The target is a LexA repressor DNA-binding domain-containing protein from Gilliamella.

Target sequence: MTELTKKQKNVLDAIKEFIKTNGYPPTRSEMASFFNYKSTNAIECFFKSLQKKGHIKIIKGIARGIILVDREV

Starting antibody Fv, numbered sequentially along each chain: VH: EVQLVESGGNLVQPGGSLRLSCEVSGFNINVQLLSWVRQAPGQGLEWLSIIKLDDVTFYAESVKDRFTISRPDSKNTLYLQMNSLRAEDTGTYFCARSRLTPLDRLDVWGQGTTVTVSS VL: DIQMTQSPSSLSASVGDRVTITCQASQDIRNRLNWYQQKPGKAPKLLIYGASNLYTGVSSKFSGSGSGTHFTLTISSLQPEDIATYYCQQNYSDPYSFGGGTKVEIK

The predicted pose of the binder on its target:
Amino acid sequence: MTELTKKQKNVLDAIKEFIKTNGYPPTRSEMASFFNYKSTNAIECFFKSLQKKGHIKIIKGIARGIILVDREV
Amino acid sequence: EVQLVESGGNLVQPGGSLRLSCEVSGFNINVQLLSWVRQAPGQGLEWLSIIKLDDVTFYAESVKDRFTISRPDSKNTLYLQMNSLRAEDTGTYFCARSRLTPLDRLDVWGQGTTVTVSS
Amino acid sequence: DIQMTQSPSSLSASVGDRVTITCQASQDIRNRLNWYQQKPGKAPKLLIYGASNLYTGVSSKFSGSGSGTHFTLTISSLQPEDIATYYCQQNYSDPYSFGGGTKVEIK
């Protein structure tokens, strides 16, 4: 696994916090709202980068389809 | 446990400046949303400002361009810099936080710090 | 900016009464409305979020309803510990805003 950029770390930490708070993963739209992005494109790019670096798995076709890879409960 | 503690409230003259602090414990300040809310004596609540992820900020029109919300990376502290203070800025100032949820809400509040702007 | 209008501004009711407070938004805010309770000299406390969801640890005597522009908070059986000022707050659009408050007293 390669090291995360600061922005990638912030996105991963926000995913973890959302799951801790709500008991399920965030949608791309919810994440875009927390970061005040106008579209989900940036969030999708972060999600793909986090998957490539082994921090999450993305389940295609499911709005809340994110699984944390390195997270212990 | 989660706590928010405001400080820095004081007596100041019109046109003066103050910086309020909100010290945070029990959560990561950088992954939650933080607001300032004020209440003039005997009056209702007025939402003033919020800082969102990546430090995106919004302000009520009444304080826009005079107040600045911030949370420096190296501290567990939210700040409100208040410039060009007016008598109508007198009141109790609360900090409050929102977790990352589909429906935003202020679930934890500090006990407030009092600002008096008097000529 | 979105204006939030609460009514009544104050009310008195007897112990055990059902109390209803209303909040009206100047435009459609969907379900993006929260209710807070504030007792004298204290910080506000969250009661209801998203118009109708009871916050954790809050008594089920409180309930919220409404969507769009018209919202209500109901206290099913008023007790002395419910003496407070109640505020609605929209979080549909920045800047967020509060209603003017409803002061609840016991006769």

All structures and effects on binding described here are computed predictions, not measurements.

The first variant pairs VH L53P with VL D94P. VH Leu53, in CDR-H2, rests against target Phe34 and Phe35 and shares a backbone hydrogen bond with Phe34, while VL Asp94, in CDR-L3, has no lasting contact. When binding is modelled, the variant binds far less strongly than the starting design, which is kept. VH Pro53 retains only the Phe35 contact, VL Pro94 engages nothing, and VH Thr101 gains a hydrogen bond to target Asn22. Proline's short reach and missing amide hydrogen probably suit VH position 53 poorly, though the VL replacement may contribute.

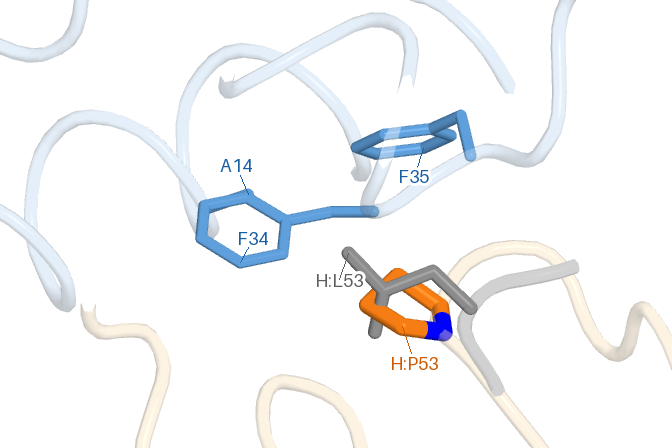
VH L53P beside target Ala14, Phe34 and Phe35, with the old side chain gray, the new one orange and target residues blue. Only one of the repeated predictions is pictured each time, with dashes for its possible hydrogen bonds; the description keeps to bonds found in a majority of the models.

Next come VH V31Y and R99Y. VH Val31, in CDR-H1, touches target Asp13 and Glu17. VH Arg99, in CDR-H3, forms a salt bridge with target Glu17 and a hydrogen bond with Thr21, and lies near the positive Lys20. The binder with both tyrosines is predicted to underperform the starting design by a wide margin. It cannot be placed reliably on the target, so crowding by the large rings is only a guess.

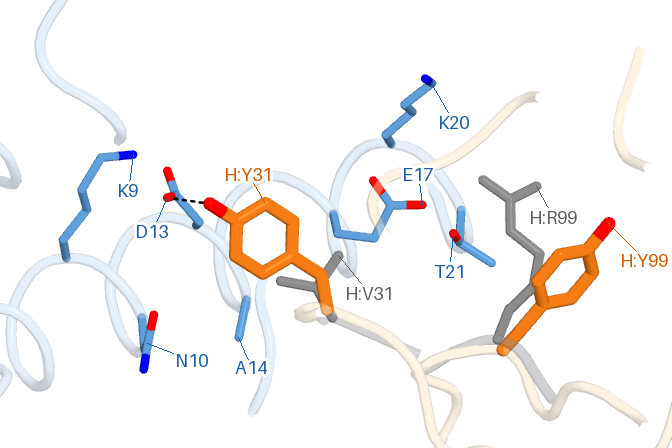
VH V31Y and R99Y with target Lys9, Asn10, Asp13, Ala14, Glu17, Lys20 and Thr21.

Another variant combines VH Q32N, V56P and R99P. VH Gln32 hydrogen-bonds to target Glu17, VH Val56 touches target Asn36, and VH Arg99 sits among target Glu17, Lys20 and Thr21. Predicted binding strength grows, making this the best design so far. VH Asn32 and Pro56 preserve their predecessors' contacts, VH Pro99 only grazes target Thr21, and VH Val31 now reaches target Ala14. Stiffer loops and less repulsion from target Lys20 may outweigh the lost salt bridge, but no single replacement can take the credit.

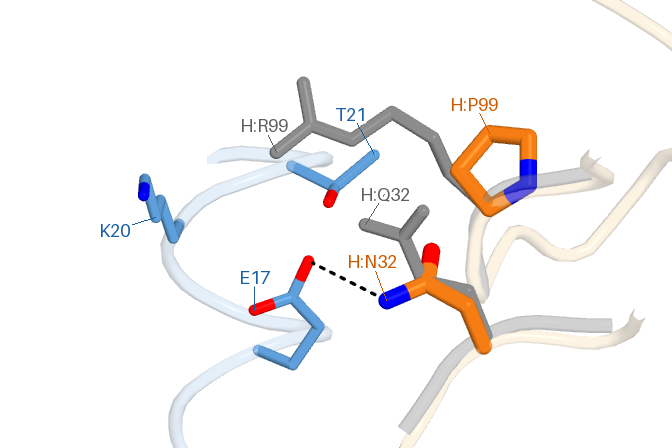
VH R99P and Q32N with target Glu17, Lys20 and Thr21.

On that background, VH R105K in CDR-H3 and VL D94N alter two residues with no persistent target contact. Assessed computationally, the variant binds more strongly than the best design so far, and both replacements carry forward. Neither new residue holds onto the target, although VH Lys52 gains a hydrogen bond to the backbone of target Ser33. Contacts at the replaced positions do not explain the gain, which may be indirect.

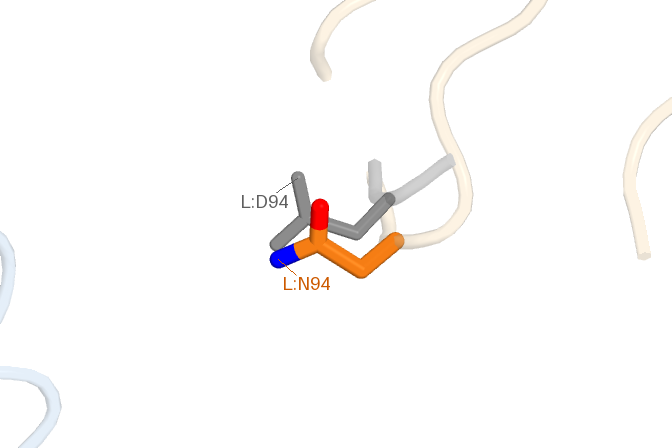
VL D94N, with no target residue close enough to be drawn.

VH L53Y and P102R change two nonpolar contacts. VH Leu53 lies against target Phe34 and Phe35, and VH Pro102, in CDR-H3, now lies against target Phe18, Tyr24 and Glu30. This binder is expected to fall far short of the best design so far and is set aside. No dependable bound structure emerges. These largely aromatic patches may lack room for bigger side chains.

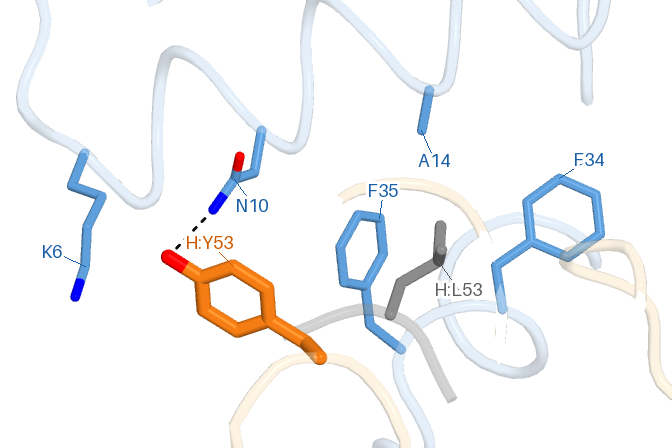
VH L53Y with target Lys6, Asn10, Ala14, Phe34 and Phe35.

The next variant carries VH V31H and VL P95V. VH Val31 touches target Asp13, Ala14 and Glu17, whereas VL Pro95 has no regular partner on the target. Computed binding strength rises, and both replacements are kept. VH His31 rests on target Asp13 and Glu17, and VL Val95 remains unengaged. Elsewhere, VL Asn94 gains a hydrogen bond to target Asn36, while VH Asn32 loses its bond to Glu17. A polar histidine may suit the acidic surface, or removing the proline may let neighboring VL Asn94 reach the target.

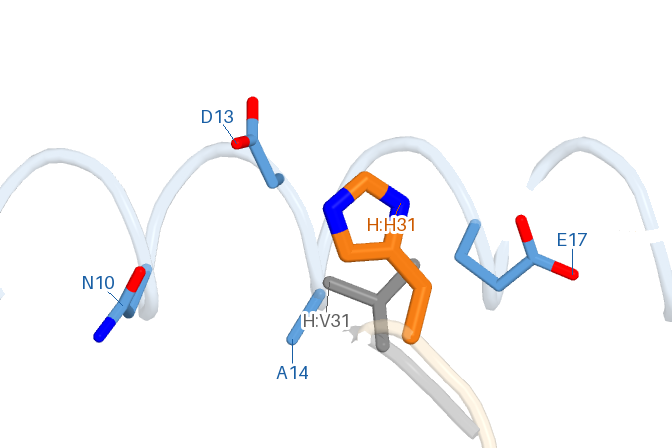
VH V31H with target Asn10, Asp13, Ala14 and Glu17.

VH P56L, T101D and P102H are then tried together. VH Pro56 touches target Asn36, VH Thr101 skims target Phe18, Thr21, Asn22 and Phe34, and VH Pro102 meets target Phe18, Tyr24 and Glu30. In the prediction, the variant binds much less strongly than the best design so far and is dropped. Its position on the target is uncertain. Losing two prolines could loosen the loops, and a carboxylate beside phenylalanines could be costly to strip of water.

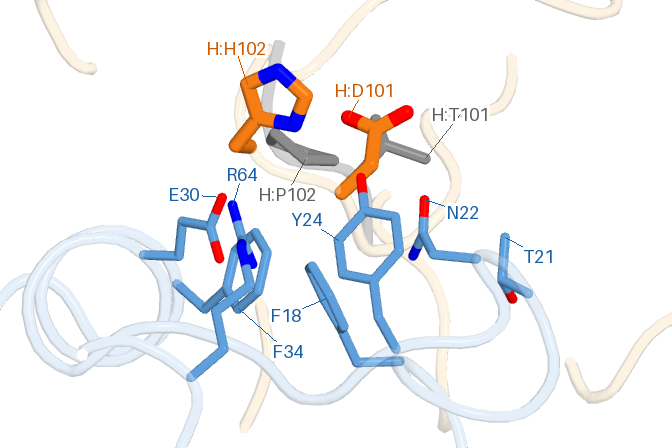
VH P102H and T101D with target Phe18, Thr21, Asn22, Tyr24, Glu30, Phe34 and Arg64.

VH L53R and F58Q both fall in CDR-H2, where VH Leu53 covers target Phe34 and Phe35 and VH Phe58 leans on target Asn36. The resulting binder is predicted to trail far behind the best design so far, which stands. Its contacts cannot be read with confidence. Trading two hydrophobic side chains for flexible polar ones plausibly gives up useful packing.

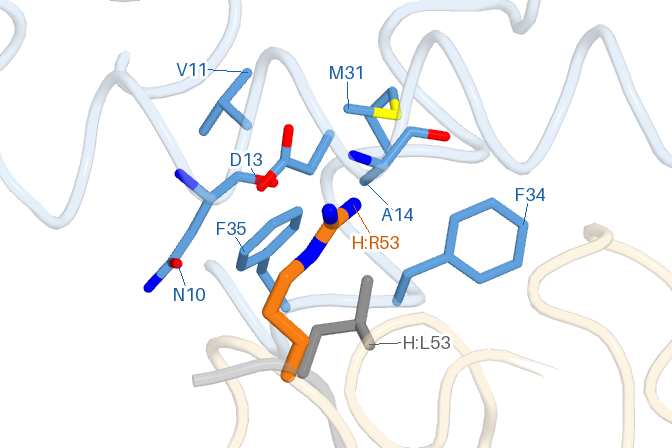
VH L53R, laid onto the earlier design's pose, with target residues including Ala14, Met31, Phe34 and Phe35.

The same loop next receives VH D54K and F58Y. VH Asp54 forms a salt bridge with target Lys7, hydrogen-bonds to Asn10 and touches Phe35, while VH Phe58 meets target Asn36. Modelled binding strength shrinks, so neither replacement is kept. VH Lys54 lies against target Phe35 and Tyr37 without either polar link. VH Tyr58 adds a hydrogen bond to target Asn36, which VH Lys52 now also touches. Reversing the charge beside target Lys7 probably costs more than these additions return.

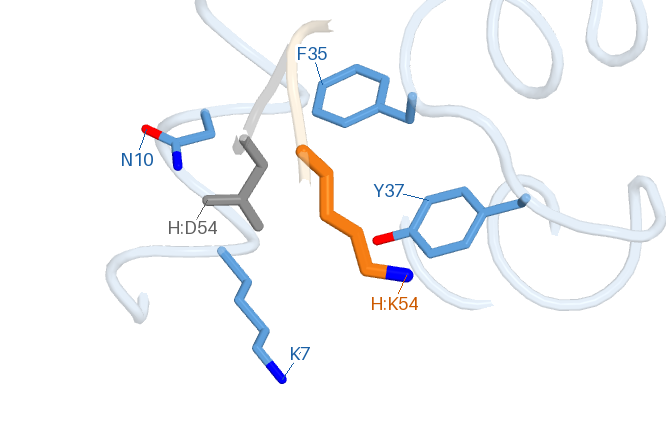
VH D54K with target Lys7, Asn10, Phe35 and Tyr37.

VH K52L, VH L100R and VL N94D span three loops. VH Lys52 bonds to the backbone of target Ser33, and VL Asn94 to target Asn36. VH Leu100 nestles among target Ala14, Glu17, Phe18 and Phe34, with a backbone hydrogen bond to Asn22. By computation, this variant binds far more weakly than the best design so far and is discarded. No trustworthy arrangement of the complex results. Putting a charge into a mostly nonpolar pocket is a likely cause, although two hydrogen-bonding side chains change as well.

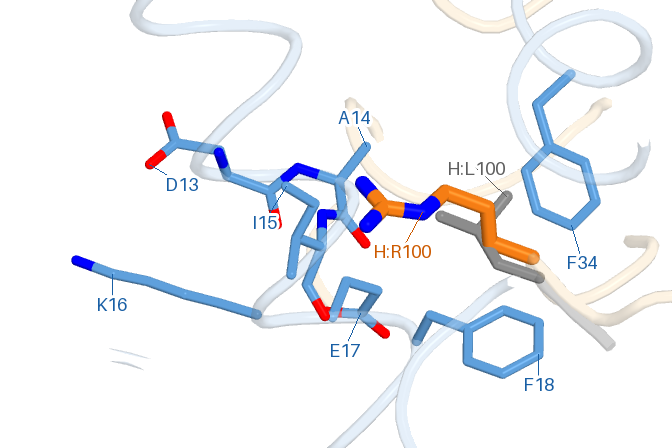
VH L100R, laid onto the earlier design's pose, with target residues including Ala14, Glu17, Phe18 and Phe34.

In CDR-H1, VH N32K and L33P replace residues that lightly brush target Glu17 and Phe34, respectively. The binder with this pair is expected to underperform the best design so far severely and is not retained. VH Lys32 lies against target Glu17 and forms a salt bridge with it, while VH Pro33 has no stable contact. The contacts hardly explain so large a loss; proline may distort the base of the loop.

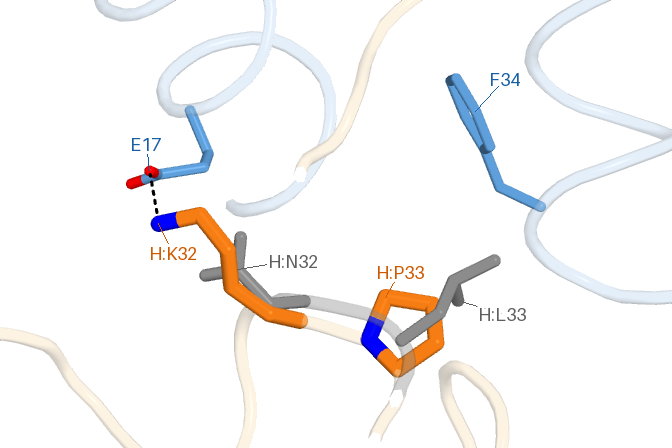
VH N32K and L33P with target Glu17 and Phe34.

Another combination is VH D54E, VH P102S and VL N94M. VH Asp54 engages target Lys7, Asn10 and Phe35, VH Pro102 sits against target Phe18, Tyr24 and Glu30, and VL Asn94 bonds to target Asn36. Predicted binding weakens, leaving the best design so far in place. VH Glu54 keeps Asn10 and Phe35 but loses the salt bridge, VH Ser102 swaps packing for hydrogen bonds to Tyr24 and Glu30, and VL Met94 lets go of Asn36. Any of these losses could matter, and the glutamate shows that conserving a charge need not conserve its pairing.

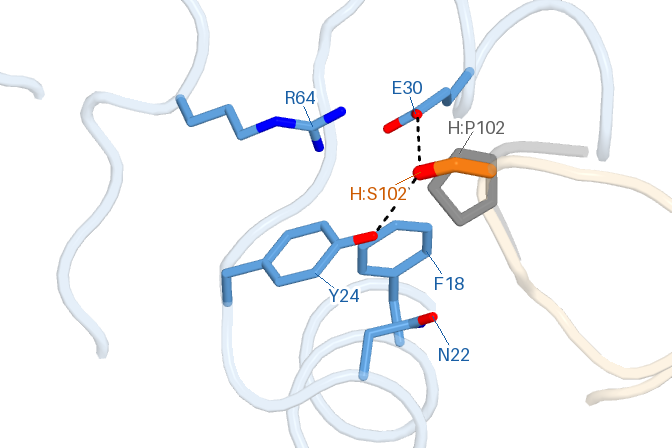
VH P102S with target Phe18, Asn22, Tyr24, Glu30 and Arg64.

VH N32R, VH F58Y and VL N94E follow. VH Asn32 just reaches target Glu17, while VH Phe58 and VL Asn94 share target Asn36. When its binding is modelled, the variant holds the target far less strongly than the best design so far and is rejected. VH Arg32 makes a salt bridge with Glu17, but VH His31 loses its contact there. At target Asn36, VH Tyr58 adds a hydrogen bond and VH Lys52 adds packing, whereas VL Glu94 makes only glancing contact. The new interactions apparently fail to repay what is disturbed around them.

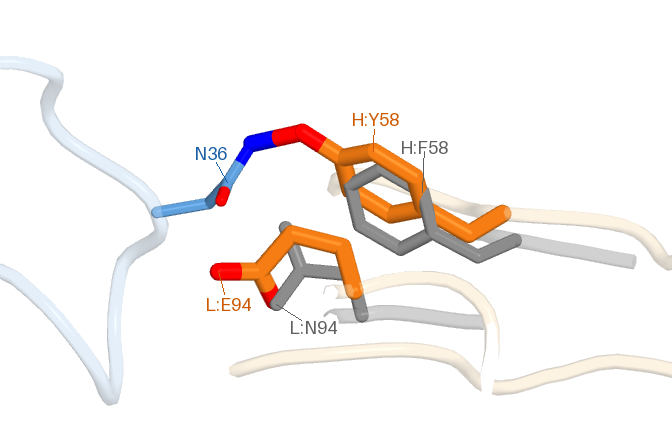
VH F58Y and VL N94E with target Asn36.

VH L33I and P99D affect residues in faint contact with target Phe34 and Thr21, respectively. This binder is predicted to do much worse than the best design so far and is passed over. VH Ile33 settles against Phe34, VH Asp99 still scarcely meets Thr21, and VH Pro102 loses its contact with target Tyr24. That loss suggests CDR-H3 shifts without the proline, though the isoleucine could share responsibility.

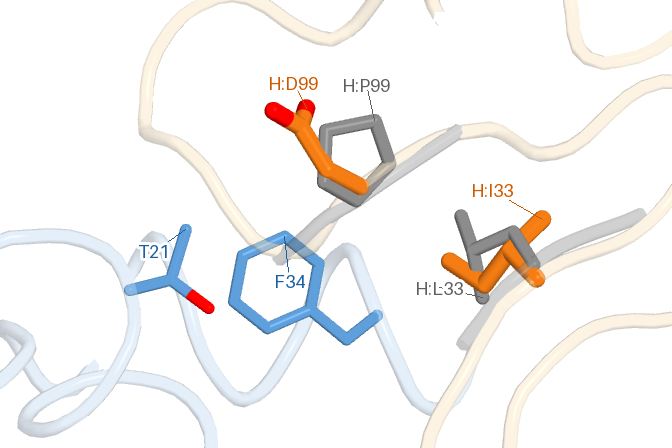
VH L33I and P99D with target Thr21 and Phe34.

The next pair is VH D54L and T101Y. VH Asp54 contacts target Lys7, Asn10 and Phe35, and VH Thr101 lies at the edge of target Phe18, Thr21, Asn22 and Phe34. Computed binding strength falls sharply, and the best design so far stays. The binding geometry is unresolved, but leucine cannot form a salt bridge, and tyrosine may be too large for the threonine's space.

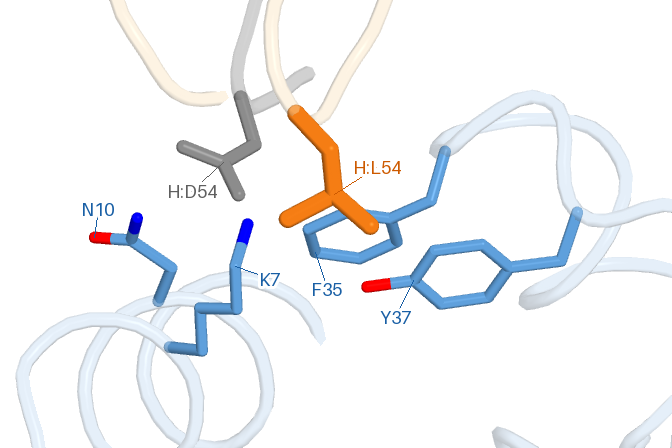
VH D54L, laid onto the earlier design's pose, with target Lys7, Asn10, Phe35 and Tyr37.

VH K52V and L53V change adjacent residues that hydrogen-bond to the target backbone at Ser33 and Phe34, with the leucine also covering Phe34 and Phe35. In the calculation, the variant binds far less strongly than the best design so far and is not adopted. It finds no convincing placement on the target. Valine lacks lysine's amino group and leucine's reach, which may loosen the grip of CDR-H2.

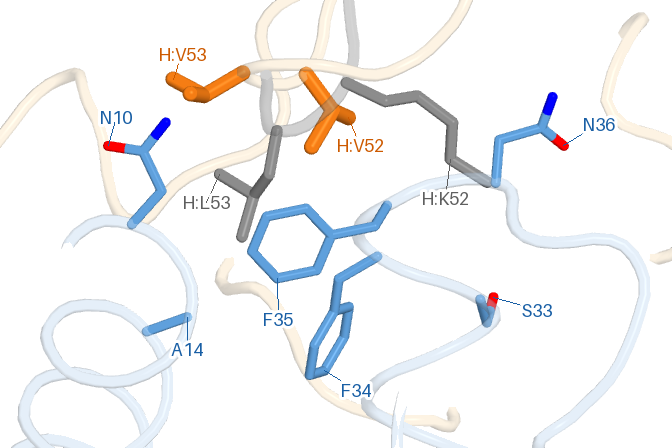
VH L53V and K52V, laid onto the earlier design's pose, with target Asn10, Ala14, Ser33, Phe34, Phe35 and Asn36.

The best design overall carries VH V31H, Q32N, V56P, R99P and R105K with VL D94N and P95V. It is predicted to bind far more strongly than the starting design, through a confidently modelled interface.

Final sequence: VH: EVQLVESGGNLVQPGGSLRLSCEVSGFNINHNLLSWVRQAPGQGLEWLSIIKLDDPTFYAESVKDRFTISRPDSKNTLYLQMNSLRAEDTGTYFCARSPLTPLDKLDVWGQGTTVTVSS VL: DIQMTQSPSSLSASVGDRVTITCQASQDIRNRLNWYQQKPGKAPKLLIYGASNLYTGVSSKFSGSGSGTHFTLTISSLQPEDIATYYCQQNYSNVYSFGGGTKVEIK

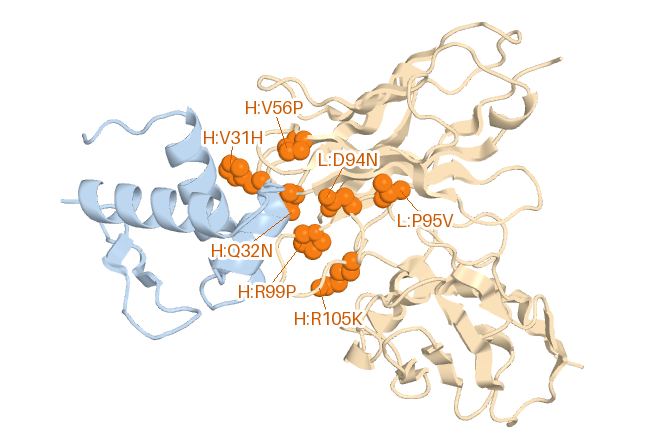
The whole final complex, with the target pale blue, the binder pale orange and side chains that differ from the start as orange spheres.

Against this target, the predictions favor modestly sized nonpolar side chains on the aromatic surface: VH Leu53 on target Phe34 and Phe35, VH Leu100 among Ala14, Phe18 and Phe34, and VH Pro102 on Phe18 and Tyr24. Around that core they favor well-placed polar partners. VH Asp54 and framework VH Asp73 pair with target Lys7 and Lys6, VH Lys52 bonds to the backbone of target Ser33, and VH His31 faces target Asp13 and Glu17. Target Asn36 takes packing from VH Pro56 and Phe58 and a hydrogen bond from the neutral VL Asn94, while VH Pro99 may help through loop shape.

The predictions disfavor variants that bring charge or bulk into the core, shorten VH Leu53, replace VH Asp54, put a long basic residue at VH position 32 or place an acid at VL position 94. Because every variant combines replacements, these preferences remain inferences. Taken together, they favor preserving the core packing and loop shape over simply adding hydrogen bonds or salt bridges.